The binder covers a mixed patch of its target, an Intrasporangiaceae protein annotated as a polyketide cyclase/dehydrase and lipid transport protein. A helical stretch rich in leucine and valine runs beside nonpolar strand residues, with loops bearing proline and arginine around the edge.

Target sequence: MARISGEVVIRRTPKKVFECVADERNEPSWNPRMKRVELLTPGPVGVGTRWAATAGTPRGSTDMVIEVTGYEPARRLDSVTQLPGMDIVGSVLFQGAPEGTRLRWRWDVRPRGALRAVGPLLGLVGRRQERQAWEGLRRHLEREGVRR

The starting binder, a 76-residue minibinder with three helices: SEMVAIKIALMALQAAILLRNGATPEEAEIGLDNLLLFYDPERDGASPEIIAEINRAKDRIMREFRRLYRRRRRRR

The predicted pose of the binder on its target:
Amino acid sequence: MARISGEVVIRRTPKKVFECVADERNEPSWNPRMKRVELLTPGPVGVGTRWAATAGTPRGSTDMVIEVTGYEPARRLDSVTQLPGMDIVGSVLFQGAPEGTRLRWRWDVRPRGALRAVGPLLGLVGRRQERQAWEGLRRHLEREGVRR
Amino acid sequence: SEMVAIKIALMALQAAILLRNGATPEEAEIGLDNLLLFYDPERDGASPEIIAEINRAKDRIMREFRRLYRRRRRRR
């Protein structure tokens, strides 16, 4: 098991940041690696919502299922992501700050079977990449066209 | 570039660790794909040439993994 955490400050309100992040269908707009997201469950987004997501890789793509397990508007999102060989469990926290929103992520990477032997390596690589993805969110939201 | 070389080295290291821990070739391939999931094309280059380089490296690593995996099974 490996843990990935970090934070970024975004010059937008927690409500605006949360609304962007909580609808996984927005992620392709700010994360170039996320190619497609499809809502699998009916109703409004909340606990029990499941997304089918496809991320691009140099080889092609990887499919995953993201389930929302906690939903506190403008404050917190919890999720479990299932993908080949591992589960990723954790949270995104949204805190008001003088400069906007302090967004914090906390993920536990849980490899299965023999892949457990490389959990620390996945954590090391994932930490850098996760920060880069959330920096992409910051740039996306701070552009003039999405400022509001 | 240097970032691509680092990624290839991490792939080889992961494969070596997995071989030592008894991973099957199928598990090793999943592990390499998971490592590449964290690849950032904007920082690591998204050109077809870079993608091809990474894919050739993965293929080379998996060929060596399968060869060594079969050798270890024969020793048992």

Every structure and every effect on binding here is computed, a judgment from a predicted interface with no measurement behind it. Each round makes substitutions in the binder and compares the result with the baseline, the best design so far.

## Round 1: Positions 21, 31 and 43

Keep, cut or indifferent: N21→L, G31→W and R43→N? Cut; predicted binding is far worse. In the baseline, N21 rests on the target's A117, while G31 and R43 graze its L115 and Q132. The variant cannot be placed reliably. Tryptophan may be too bulky for a glycine's spot, but any of the three could be responsible.

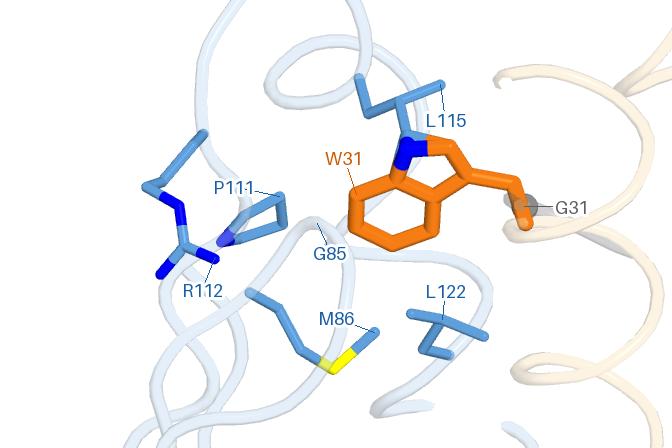
G31→W near the target's M86, L115 and L122, with the old side chain gray, the new one orange and target residues blue. Dashes in these pictures mark polar contacts in a single prediction; the text counts only contacts that most of the models share.

## Round 2: Positions 37, 42 and 43

With L37→H, E42→Y and R43→D, does the binder hold on as well as before? No, it is predicted to hold far less well. L37's backbone originally hydrogen-bonds to the target's R33, and E42 lies against its P32. No dependable binding mode emerges afterward, so the cause stays open.

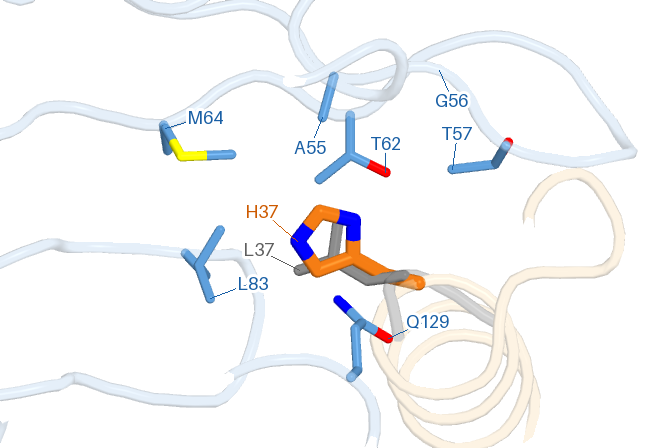
L37→H with the target's A55, T62, M64 and L83.

## Round 3: Positions 29, 33 and 35

What's the verdict on E29→K, D33→G and L35→P? Unfavorable, with much weaker predicted binding. Of the three, only L35 makes firm contact, with the target's V125. Glycine and proline both tend to destabilize helices, which might explain why this variant of helix 2 finds no convincing position.

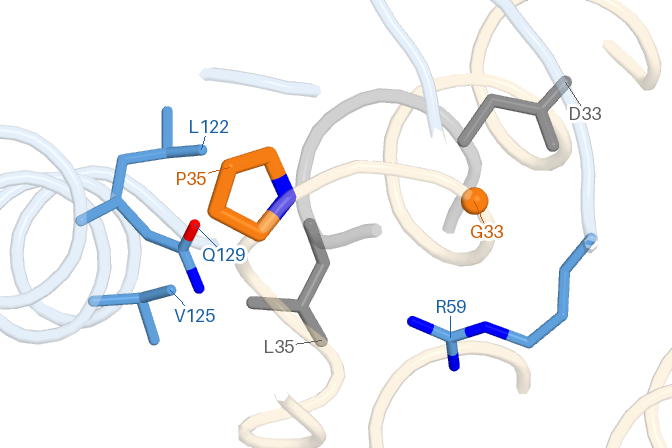
L35→P and D33→G with the target's R59, L122 and V125.

## Round 4: Position 27

Is E27→K bad news for binding? Yes, very bad news in the prediction. E27 only brushes the target's G113, A114 and L115, yet with lysine the binder's placement becomes uncertain. A target helix begins here, and helix starts generally welcome negative charge, so the reversal may cost more than the light contact suggests.

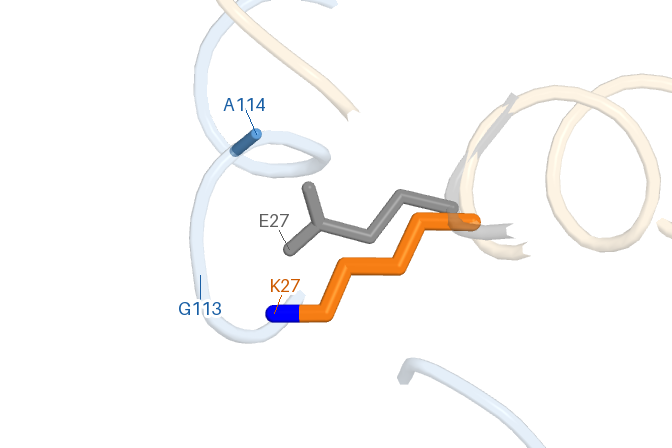
E27→K, overlaid on the baseline pose, beside the target's G113 and A114.

## Round 5: Position 31

Which way, if any, does G31→L move binding? Sharply downward, by the computation. Glycine just reaches the target's L115, and leucine leaves no trustworthy pose. Together with the earlier tryptophan, this suggests there is little room for a side chain, even a nonpolar one.

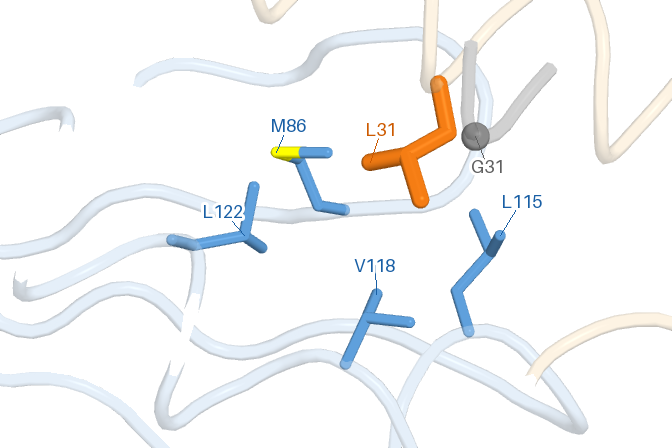
G31→L among the target's M86, L115, V118 and L122.

## Round 6: Positions 21, 37, 42 and 59

What's the call on N21→W, L37→E, E42→Q and D59→E? Cut; modeled binding falls steeply. The original residues meet the target's A117, R33, P32 and, faintly, R59, respectively. The new interface is too uncertain to read. A charge at 37 may suit its largely nonpolar surroundings poorly, though it is not tested alone.

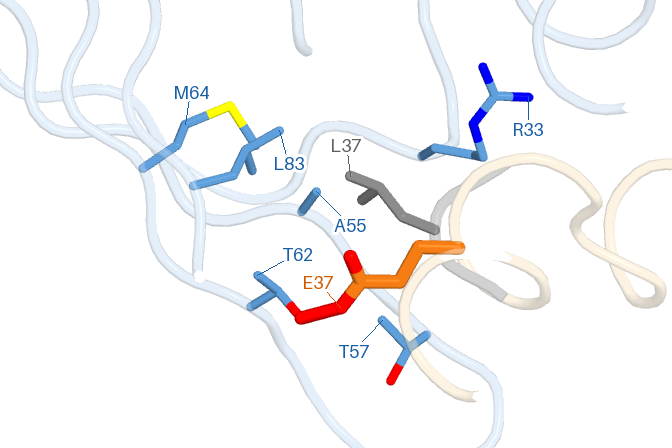
L37→E with the target's R33, T62, M64 and L83.

## Round 7: Position 36

Does the L36→P variant grip the target as well as the baseline? No, its predicted grip is weaker. Proline still touches the target's P58, as leucine does, but the binder's F38 loses contact with the target's M86. Proline probably distorts the end of helix 2, disturbing a neighbor.

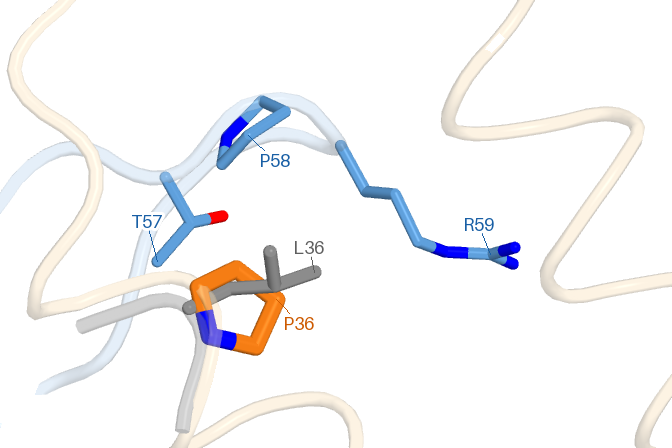
L36→P beside the target's T57, P58 and R59.

## Round 8: Positions 23, 36, 54 and 58

How do A23→P, L36→F, I54→V and K58→Y fare? Unfavorably; binding is expected to be much weaker. A23 skims the target's A114, L36 and I54 flank its P58, and K58 lies against its R59. Removing that meeting of positive charges sounds helpful, but the combination yields no reliable complex to interpret.

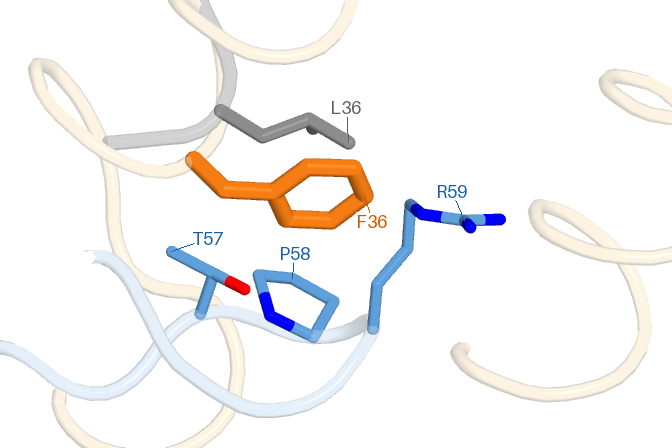
L36→F, superimposed on the baseline pose, near the target's P58 and R59.

## Round 9: Positions 18, 21, 23 and 40

Should we worry about L18→R, N21→V, A23→L and D40→M? Yes, the predicted loss is large, and the binder's position is unresolved. L18 normally nestles against the target's L115 and V118, an unwelcoming place for arginine's charge. That is a plausible cause, but the others also alter contacts, including D40's slight one with the target's R33 and Q129.

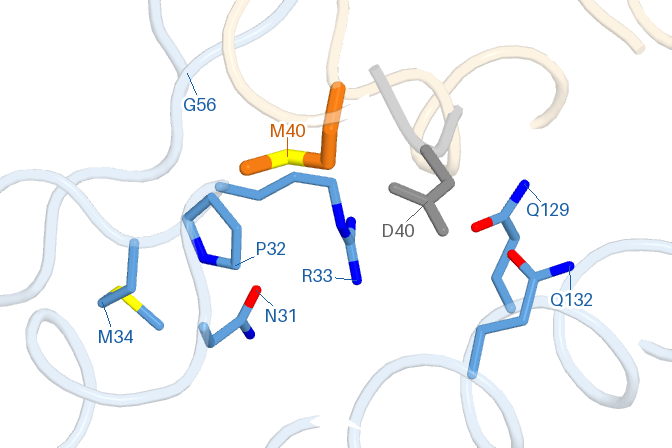
D40→M, laid onto the baseline pose, with the target's R33, G56 and Q129.

## Round 10: Position 33

In what direction does D33→Y push binding? Downward, in the prediction. Aspartate hardly reaches the target's R59, whereas tyrosine hydrogen-bonds to the backbone of its S61 and leans on its T62. Elsewhere, the binder's L37 gains the target's L83, and D44 forms a salt bridge with the target's R128. The binder's K7 also approaches that arginine, a possible repulsion, but the contacts do not clearly explain the decline.

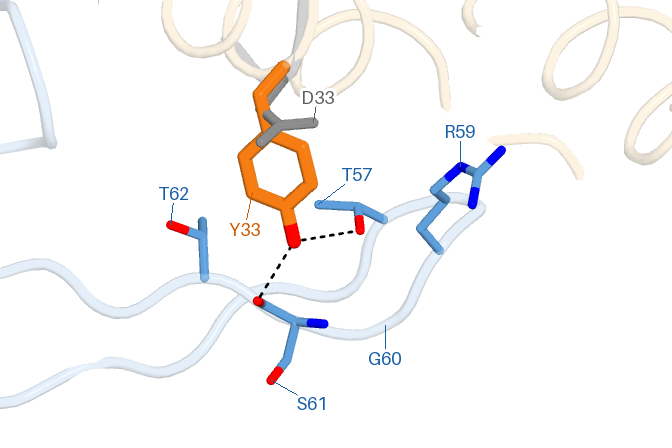
D33→Y with the target's R59, S61 and T62.

## Round 11: Positions 18, 31 and 40

Keep, cut or shrug at L18→F, G31→A and D40→S? Cut; computed binding is far poorer, with no settled pose. L18 and G31 both border the target's L115, and both grow, so crowding is possible. Losing D40's charge near the target's R33 could also matter.

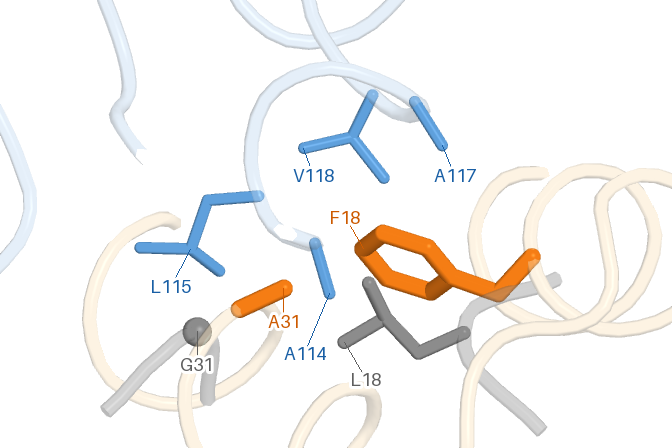
L18→F and G31→A beside the target's L115 and V118.

## Round 12: Positions 23, 37, 40 and 58

Does the binder hang on as well with A23→M, L37→I, D40→S and K58→R? No, it is expected to do far worse. L37 and D40 sit by the target's R33 in the baseline, and arginine at 58 retains the positive charge that faces the target's R59. With no credible placement, the changes cannot be disentangled. The starting design remains the baseline.

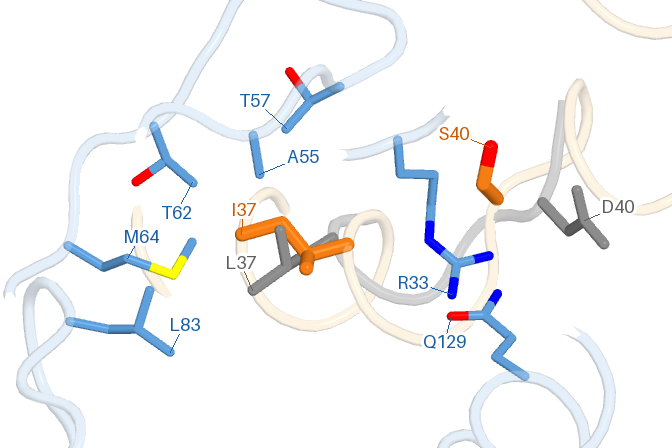
L37→I and D40→S with the target's R33, T62 and Q129.

## Round 13: Position 35

What's the verdict on L35→V? Unfavorable, with weaker predicted binding. Leucine reaches the target's V125, while valine makes no steady contact, and a new touch between the binder's L37 and the target's L83 does not compensate. Valine is shorter and, like the earlier proline, less comfortable in a helix; either could contribute.

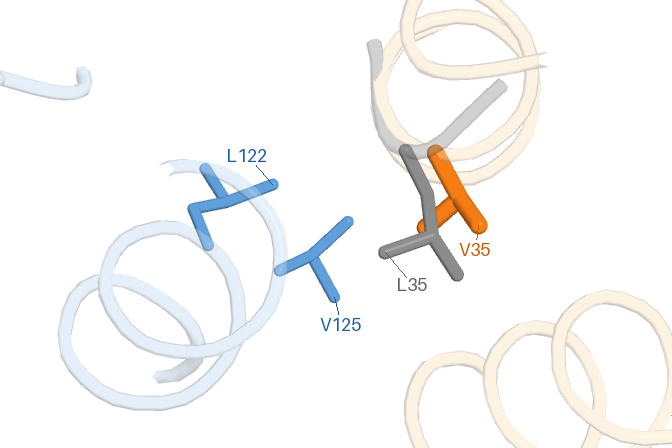
L35→V opposite the target's L122 and V125.

## Round 14: Position 43

Is R43→Q bad news for the binder? No, it's very good news: predicted binding improves greatly, and this becomes the baseline. Arginine merely grazes the target's Q132, but glutamine settles against its R33 and Q129. The binder's L35 shifts from the target's V125 to L122, and F38 trades the target's V125 and Q129 for I4 and V109 on the strands.

Shedding a positive charge near a target arginine may let this loop seat better. Asparagine and aspartate shed it too, but their companion substitutions may have masked any benefit.

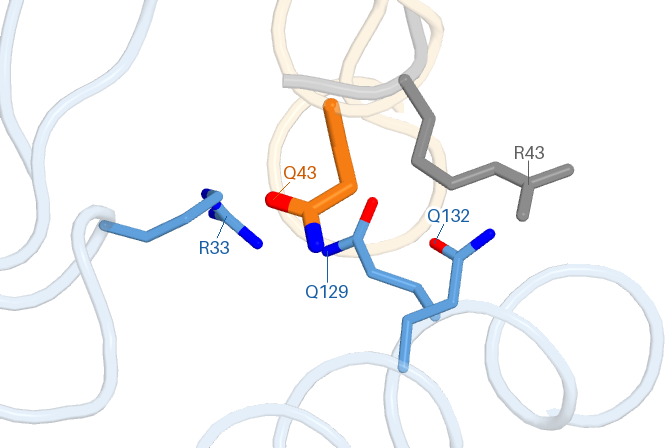
R43→Q with the target's R33, Q129 and Q132.

## Round 15: Positions 17, 18 and 39

Where do I17→Y, L18→A and Y39→L take binding? A long way down, by prediction, leaving the pose in doubt. I17 and L18 together cover the target's L115, A117 and V118, and Y39 touches its V125. Enlarging one helix 1 residue while shrinking its neighbor may spoil the fit, though Y39→L could share the blame.

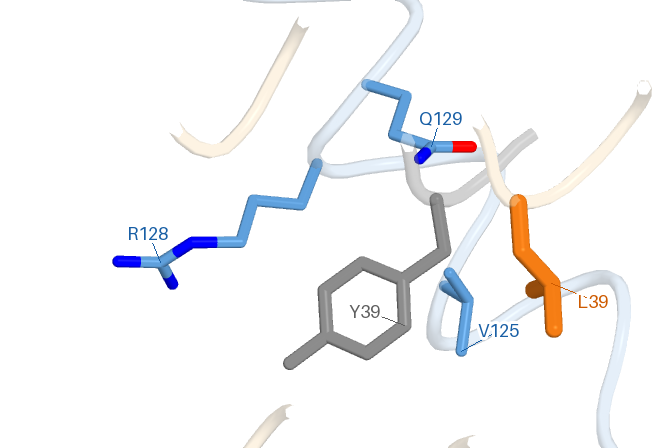
Y39→L near the target's V125, R128 and Q129.

## Round 16: Positions 37, 38, 40 and 43

Your call on L37→Y, F38→Y, D40→E and Q43→T? Cut; modeled binding worsens greatly. Y37 reaches the target's A55, T62 and M64 but loses leucine's backbone hydrogen bonds. Y38 gives up the target's I4 and V109 and lies toward its V125 and Q129. E40 swaps a salt bridge with the target's R33 for one with R128, and T43 makes no steady contact. Perhaps the hydroxyl at 38 suits the nonpolar recess poorly, though nothing isolates it.

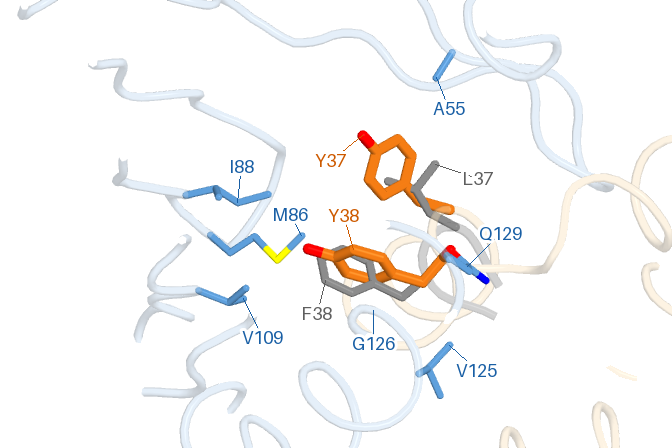
F38→Y and L37→Y with the target's A55, M86, V109 and Q129.

## Round 17: Positions 14, 40 and 43

With Q14→L, D40→N and Q43→T, does the binder hold on as well? Yes, and even better in the prediction, so all three join the baseline. L14 keeps the target's V118 and adds L121, a natural match for leucine. N40 gives up the salt bridge to the target's R33 but stays against it and hydrogen-bonds to the backbone of the target's G56. T43, disengaged in the previous combination, now hydrogen-bonds to the target's Q129. The credit belongs to the set.

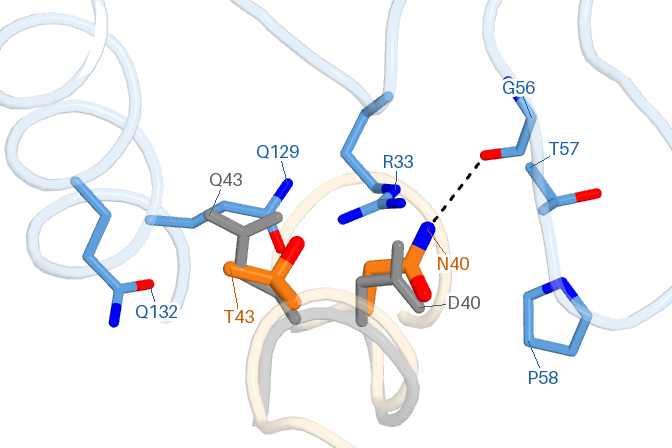
D40→N and Q43→T with the target's R33, G56 and Q129.

## Round 18: Positions 34, 37, 39 and 68

What's the verdict on N34→L, L37→F, Y39→G and L68→E? Favorable: predicted binding improves, and all four are kept. L34 loses asparagine's hydrogen bond to the backbone of the target's P84 but stays against its nonpolar M86 and L122. F37 retains the target's T57 and T62 and spreads onto A55, M64 and L83. G39 largely lets go of the target's V125, which the binder's L35 regains, and position 68 stays off the interface. Broader nonpolar contact is a plausible explanation, though no substitution is tested separately.

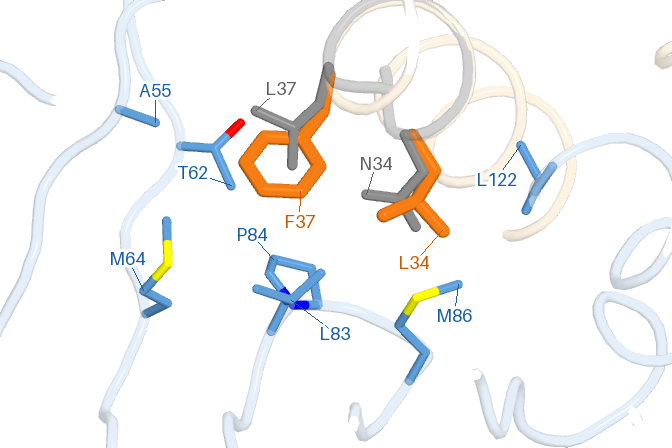
L37→F and N34→L with the target's A55, M64, L83, M86 and L122.

## What the target wants

The best design comes from round 18, with a confidently modeled interface and far better predicted binding than the start. It carries Q14→L, N34→L, L37→F, Y39→G, D40→N, R43→T (by way of glutamine) and L68→E.

Final sequence: SEMVAIKIALMALLAAILLRNGATPEEAEIGLDLLLFFGNPETDGASPEIIAEINRAKDRIMREFRREYRRRRRRR

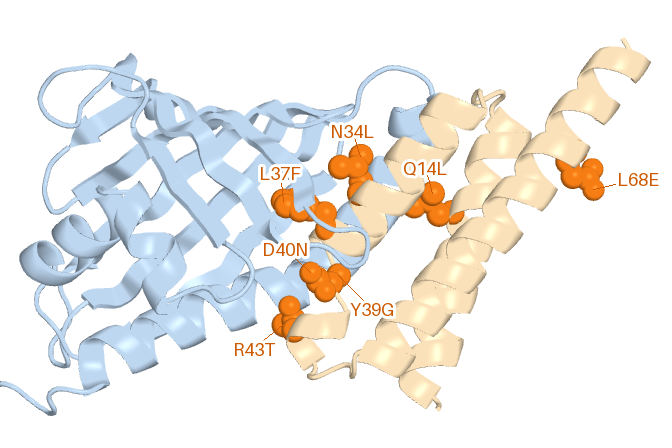
The final complex, with the target pale blue, the binder pale orange and side chains that differ from the start as orange spheres.

The predictions favor a nonpolar center. The binder's L14, I17 and L18 cover the target's helical surface around V118, while L34 and L35 meet its L122. Phenylalanines at 37 and 38 reach the strands, with F38 among the target's I4, M86, I88 and V109. The binder's L36, P41 and I51 surround the target's P58.

At the rim, they favor neutral polar residues at 40 and 43, hydrogen-bonding to the target's G56 and Q129, and glutamate at 27, bonded to the backbone of the target's A114. The clearest single gain comes from replacing the binder's arginine at 43 with glutamine.

Single substitutions argue against lysine at 27, bulk in place of G31, tyrosine at 33, valine at 35 and proline at 36. Charge at 18 and tyrosine at 38 are softer warnings, since each appears only alongside other changes.